# A nanobody against a bacterial HEPN domain-containing protein

The nanobody covered a patch of helices and loops on its target, a bacterial HEPN domain-containing protein. The patch combined acidic residues, a partly hydrophobic helix face, an arginine and an adjoining aromatic loop. All structures and outcomes here were computed, and no affinity was measured.

Target sequence: MPDKKESLYPTDWIKKAKQDLDRVRRRLEDSDFEDGAFHLQQALEKYLKAYLLSKGWKLKRIHDLEELLDESIKHNPKFERFRKTCQKATGYYLIDRYPFITESPSLKEIQSALREGEKIARFILKEMGI

Starting nanobody: QVQLQESGGGLVQAGGSLRLTCALSERISDGYILGWFRQPPGKEREFVASLFLSISLIHYTDSVKGRFTISRDNAENTLYLQMNSLKTEDTAVYYCAADNVYSDRPSGDLAYWGQGTQVTVSS

Structure prediction before any mutation:
């Protein structure tokens, strides 16, 4: 089964990350805030991996946004400003995954997180010259 | 593959304190969430507290906020639940549990569970 192969090309990860951001927007229109939160985390993960690959990072099966952020900070310390956004996206992902945690995000909270995630995306694209 | 073992339960008077310990059989990655659950007599198991290791994110169910504290000793591979100001309503079998949050398991499931330790709070 070839489903464990992952691309080594940064632009492939950018393409998938953009697809995840589009899904966040669509899920918010459908009032599916939990699925929106999942795709926000997925988008940020893919954007950070794309950046790291563009810097010569050897692809690793890491899903933790703060770990990916810490690696990105080694290349550009300005990434530190995105830490709270990464923690927020991780928190929303956890609430979606573990429904017994009763703190569900509101539409406004997810919309705010999406806007901050879009800032991360734009910063990464600029850093990659695309 | 992770085995969990609770200890520290017992009989305590209302207003008292207990500290539960959960020993993990092996070190786990920061991508794990650790949790405490409890099953009161005649009721379904319910969430008490959780700790997500990567960002040290902690959640508590409302009825224990300010009274219970979840914590971890990474060097001893141990999860704790400090329970203060105990009430008769806290009587339950307490379970620790662990899950890799990025696994393919269905939402709401945790992969690893302890056998439970009884806490009984008398008035």

Numbering runs sequentially along each chain, without an antibody scheme. At the start, the binder's CDR2 lay against target D64, E66, Q87, T90 and L94. CDR3 gathered around target Y93, R97 and Y98, while framework phenylalanines covered target F100 and I101. Every substitution was made in the binder, and each mutant was compared with the parent sequence, meaning the best design up to that point.

## I55→L + D99→E

The I55→L + D99→E mutant was expected to bind about as well as the starting nanobody, which remained the parent sequence. Leucine still touched target Q87 and T90, though no longer E66. The longer glutamate preserved the salt bridge to target R97 and the hydrogen bond to Y98.

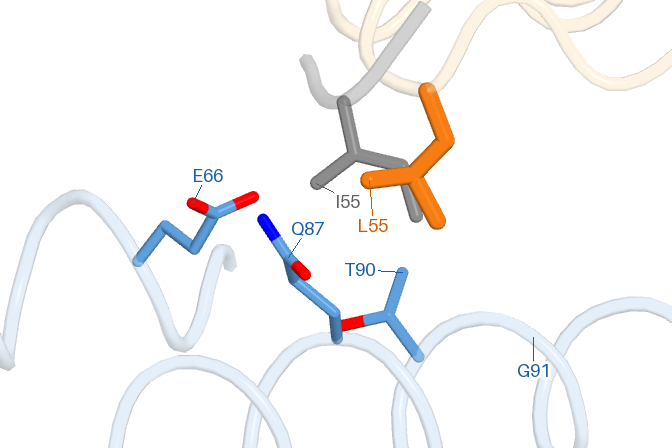
I55→L, with the old side chain in gray, the new one in orange and target E66, Q87, T90 and G91 in blue. In every panel, a dashed line is a polar contact in that particular model; the text goes by what most predictions agree on, which may be fewer bonds.

## S50→G + I55→L

S50→G + I55→L was expected to give a weaker binder. Leucine again lost target E66, and glycine gave up a glancing contact with target I101. Since I55→L had been tolerated before, glycine may have loosened CDR2, but neither substitution was tested alone.

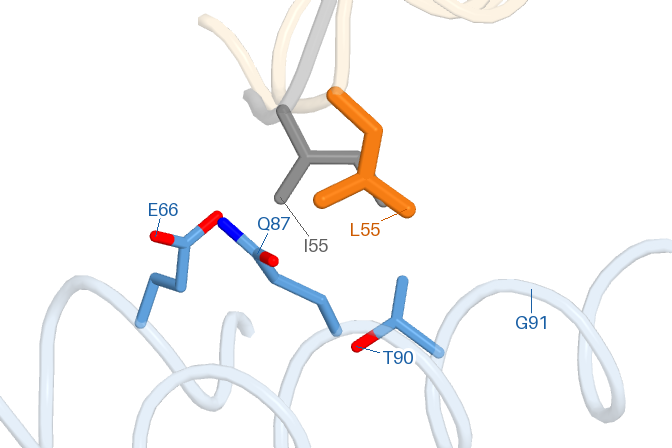
I55→L beside target E66, Q87, T90 and G91.

## R105→W

R105→W left predicted binding essentially unchanged. Both residues made a backbone hydrogen bond with target R97, an interaction that apparently did not need the binder's arginine side chain.

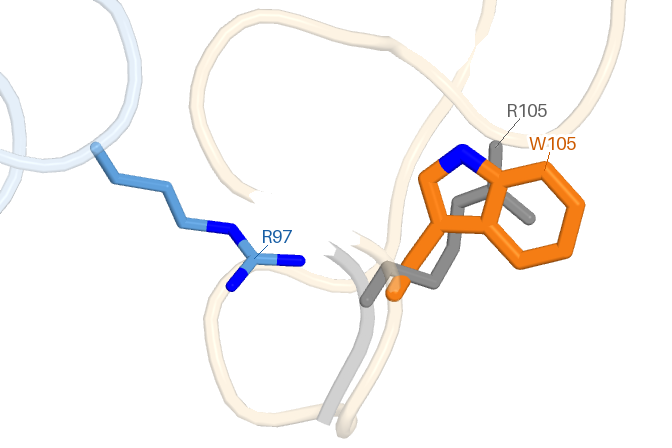
R105→W near target R97.

## S103→R + R105→K

With S103→R + R105→K, the nanobody was expected to be a comparable binder. Position 103 kept only its backbone hydrogen bond to target R97, and lysine rested against that arginine despite their like charges. Binder D99 lost its salt bridge, and V101 its packing against target Y93. The contacts did not explain why these losses cost so little.

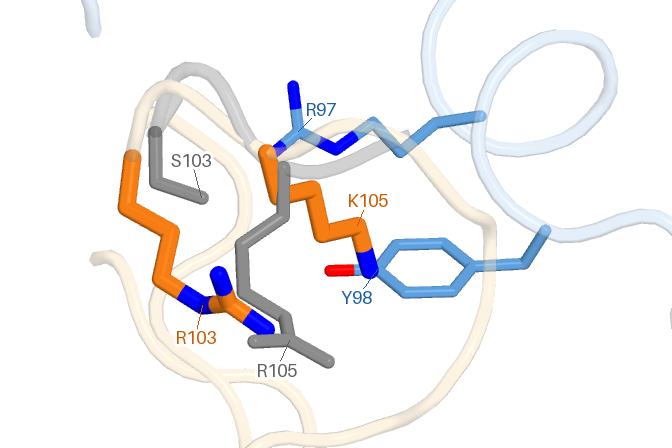
S103→R + R105→K with target R97 and Y98.

## V101→Q + R105→L

A weaker binder was expected from V101→Q + R105→L. Glutamine still touched target L94 and Y98, but lacked valine's packing against Y93 and its backbone hydrogen bonds to Y93 and R97. Binder F52 also left target T90 for other contacts. Leucine kept the backbone bond at position 105, so the likelier cause was a polar amide entering a largely hydrophobic site.

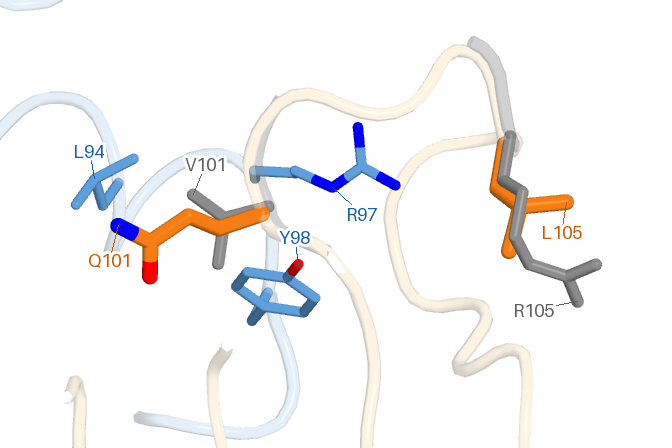
V101→Q + R105→L with target L94, R97 and Y98, the old binder overlaid on the new pose.

## G108→P + L110→F

G108→P + L110→F made little difference to expected binding. Proline, which has no amide hydrogen, lost glycine's backbone bond with target R97, while phenylalanine took over leucine's contacts with target Y98 and F100. A new salt bridge between binder D104 and target R61 may have offset the loss.

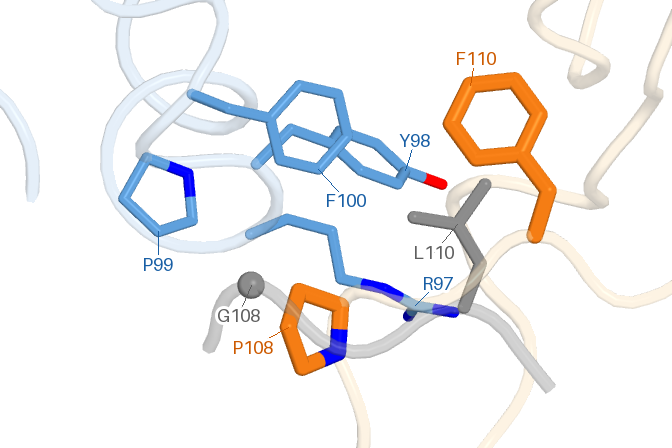
G108→P + L110→F beside target R97, Y98, P99 and F100.

## S54→Y + V101→K

The mutant carrying S54→Y + V101→K was expected to be a weaker binder. Tyrosine exchanged serine's hydrogen bond to target D64 for contact with Q87. Lysine formed salt bridges with target D64 and E66, but abandoned valine's contacts with Y93, R97 and Y98. The pose shifted, and binder D99 lost its salt bridge to target R97. The new charge pairs apparently could not repay the disruption.

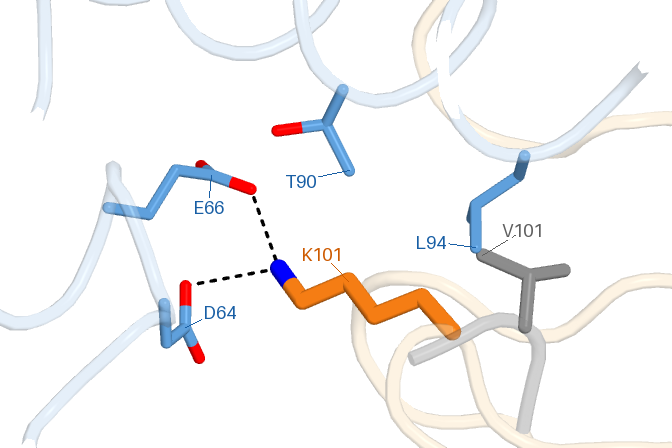
V101→K with target D64, E66, T90 and L94, the old binder superimposed on the new pose.

## S54→G

Predicted binding held steady with S54→G. The hydrogen bond to target D64 disappeared, and glycine only grazed target E66, suggesting that serine's bond had contributed little.

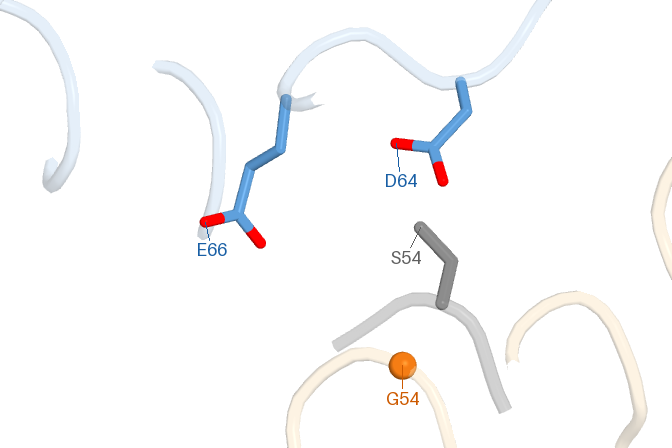
S54→G near target D64 and E66.

## N100→R

N100→R was expected to yield neither a stronger nor a weaker binder. Both side chains merely brushed target R97 and Y98. Binder S103 lost its backbone bond to target R97 without evident cost.

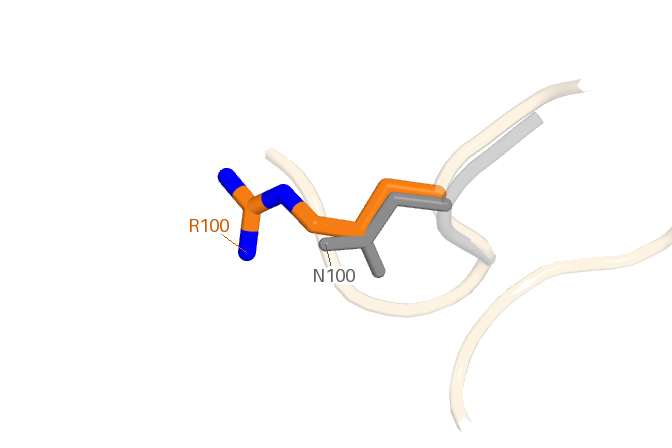
N100→R, with no target residue close enough to be drawn.

## S56→G + A111→E

After S56→G + A111→E, expected binding was much the same. Neither position had a lasting contact with the target before or after, which probably accounted for the tolerance.

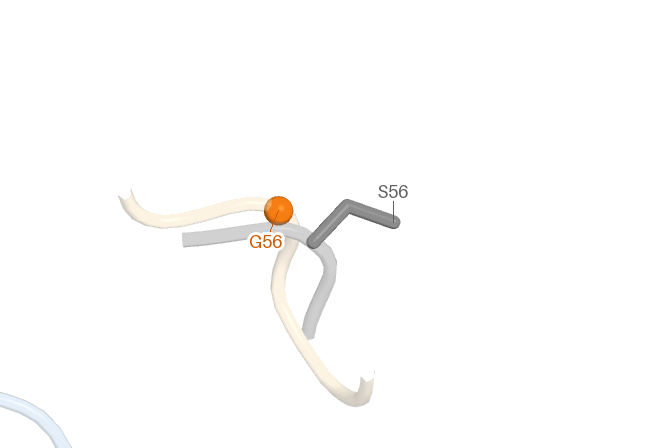
S56→G, with no target residue near enough to show.

## S103→D

The S103→D mutant was expected to be on a par with the parent sequence. Although opposite in charge to target R97, aspartate formed no salt bridge with it and lost serine's hydrogen bonds. New hydrogen bonds from binder P106 and S107 to target R97 and D96, respectively, may have compensated.

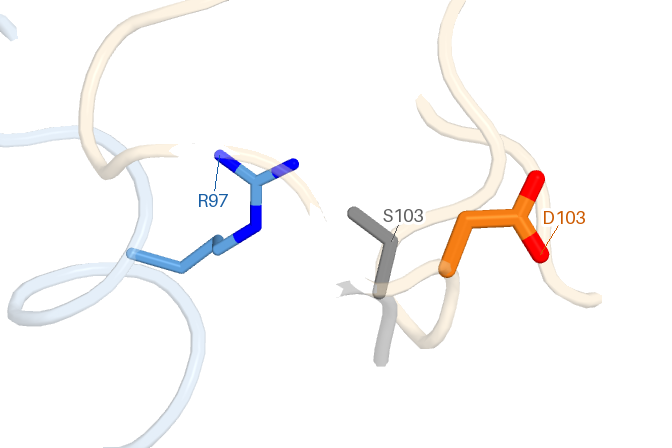
S103→D beside target R97.

## F52→Y

F52→Y gave a binder of similar predicted strength. Tyrosine lay against target T90 and L94 as phenylalanine had, so the shared ring seemed to matter more than the added hydroxyl.

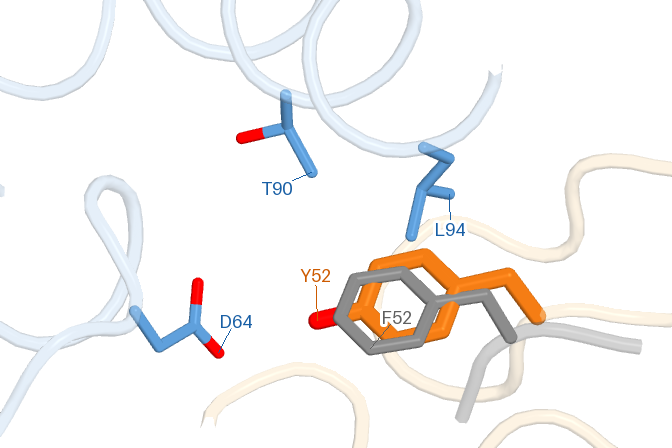
F52→Y with target D64, T90 and L94.

## F52→L + S107→G

Together, F52→L + S107→G were expected to make a weaker binder. Leucine reached target L94 but not T90, and glycine lost most of serine's contact with target R97. Binder V101 also stopped packing against target Y93. Both smaller residues plausibly left the interface less well filled, though their effects were not separated.

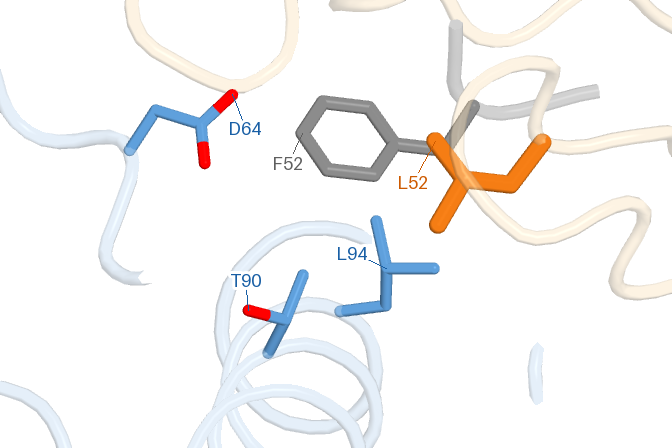
F52→L with target D64, T90 and L94.

## S54→K + S107→P

The S54→K + S107→P mutant was expected to be a stronger binder, and it replaced the starting nanobody as the parent sequence. Lysine lay against target D64 and formed a salt bridge where serine had offered a hydrogen bond. Proline maintained the contact with target R97. Backbone bonds from binder V101 to target Y93 and from binder S103 to target R97 were lost.

A long, positive side chain probably suited this acidic region, and proline may have stiffened CDR3. Neither could be credited alone, and both were carried forward.

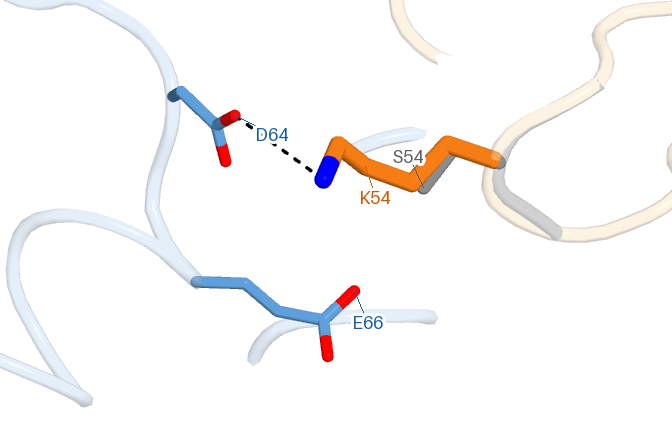
S54→K with target D64 and E66, the old binder overlaid on the new pose.

## F52→W

Relative to the new parent sequence, F52→W was expected to produce a weaker binder and was not kept. Tryptophan still covered target T90 and L94, and binder F47 gained contact with target I101, but binder I55 lost target Q87. The larger ring may have displaced neighboring parts of CDR2.

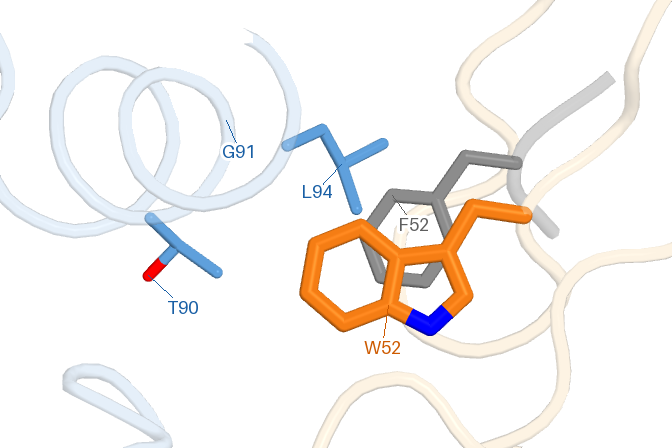
F52→W beside target T90, G91 and L94.

## Y102→W

A stronger binder was expected from Y102→W, and this mutant became the parent sequence. Tryptophan retained tyrosine's contacts with target H63, D64 and Y93 and extended to T90. Elsewhere, binder K54 added a salt bridge to target E66, and binder F47 met target I101. The gain belonged to this single substitution, probably because the broader ring filled the site better and helped seat its neighbors.

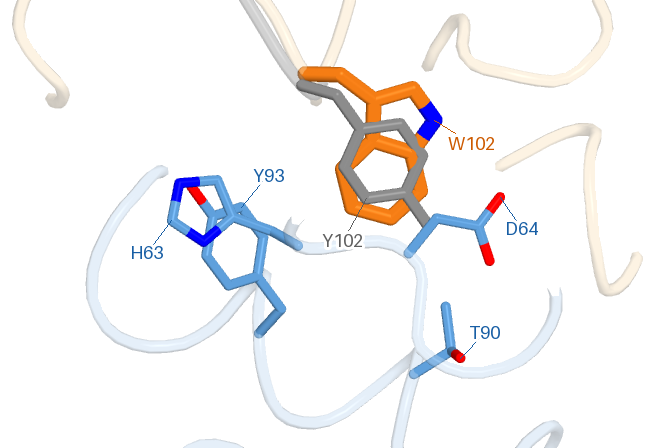
Y102→W among target H63, D64, T90 and Y93.

## F52→K + R105→E

With F52→K + R105→E, the nanobody was expected to be a far weaker binder, so the parent sequence stood. K52 formed a salt bridge with target D64 and still touched L94, but lost T90. Binder K54 gave up target D64 and E66 and paired with D70 instead. Glutamate at position 105 lost the backbone bond to target R97.

The new lysine may have both removed useful aromatic packing and competed with K54 for the same acid, although the glutamate could have shared the blame.

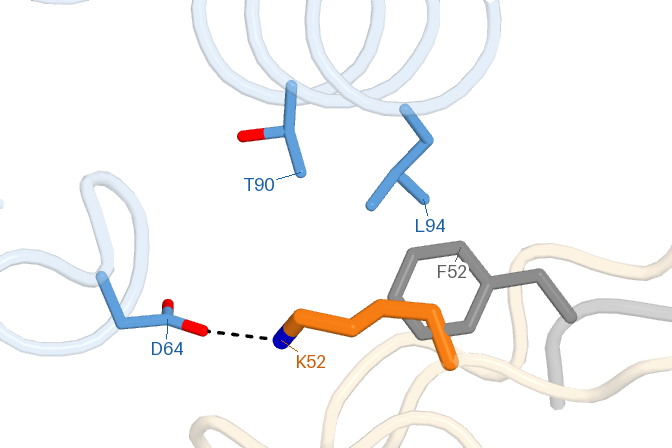
F52→K with target D64, T90 and L94.

## The final design: S54→K + S107→P + Y102→W

The best design overall carried S54→K + S107→P + Y102→W. It was expected to be a far stronger binder than the starting nanobody, and its interface was predicted with confidence.

Final sequence: QVQLQESGGGLVQAGGSLRLTCALSERISDGYILGWFRQPPGKEREFVASLFLKISLIHYTDSVKGRFTISRDNAENTLYLQMNSLKTEDTAVYYCAADNVWSDRPPGDLAYWGQGTQVTVSS

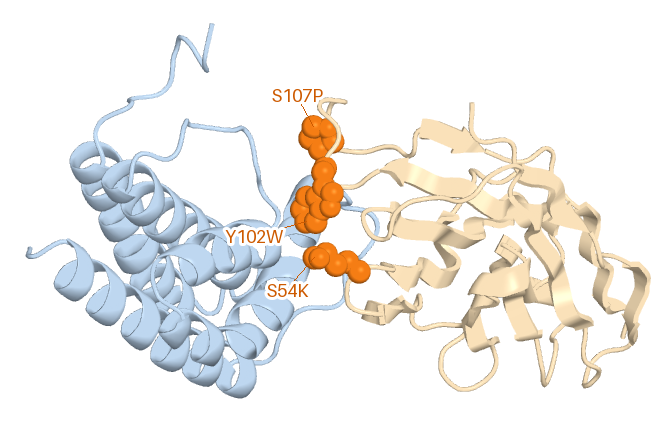
The whole final complex, with the target in pale blue, the binder in pale orange and the side chains that differ from the start as orange spheres.

## What this target wants from a binder

At target D64 and E66, the predictions favored a design with lysine at binder position 54, introduced together with P107. Over the neighboring helix face, they favored aromatic rings of particular sizes. Tryptophan outdid tyrosine at 102, spanning target H63, D64, T90 and Y93, whereas position 52 preferred phenylalanine to tryptophan against target T90 and L94, and also accepted tyrosine. The compact, hydrophobic V101 fitted against target Y93, L94 and Y98.

In the favored design, target R97 was held by an acid at binder position 99 and by CDR3 backbone hydrogen bonds, while binder D104 paired with target R61. Hydrophobic binder residues I33, F37, F47 and L110 covered the target loop bearing Y98, F100 and I101, though only L110 was varied. Binder positions 56, 100, 103, 105 and 111 each accepted some change without predicted benefit.

The predictions disfavored mutants with leucine or lysine at 52, glutamine or lysine at 101, or glycine at 50, although each came with a second substitution. New salt bridges were not enough: lysine reached target D64 from positions 52, 54 and 101, yet predicted binding improved only with K54, where F52 and V101 kept their hydrophobic contacts.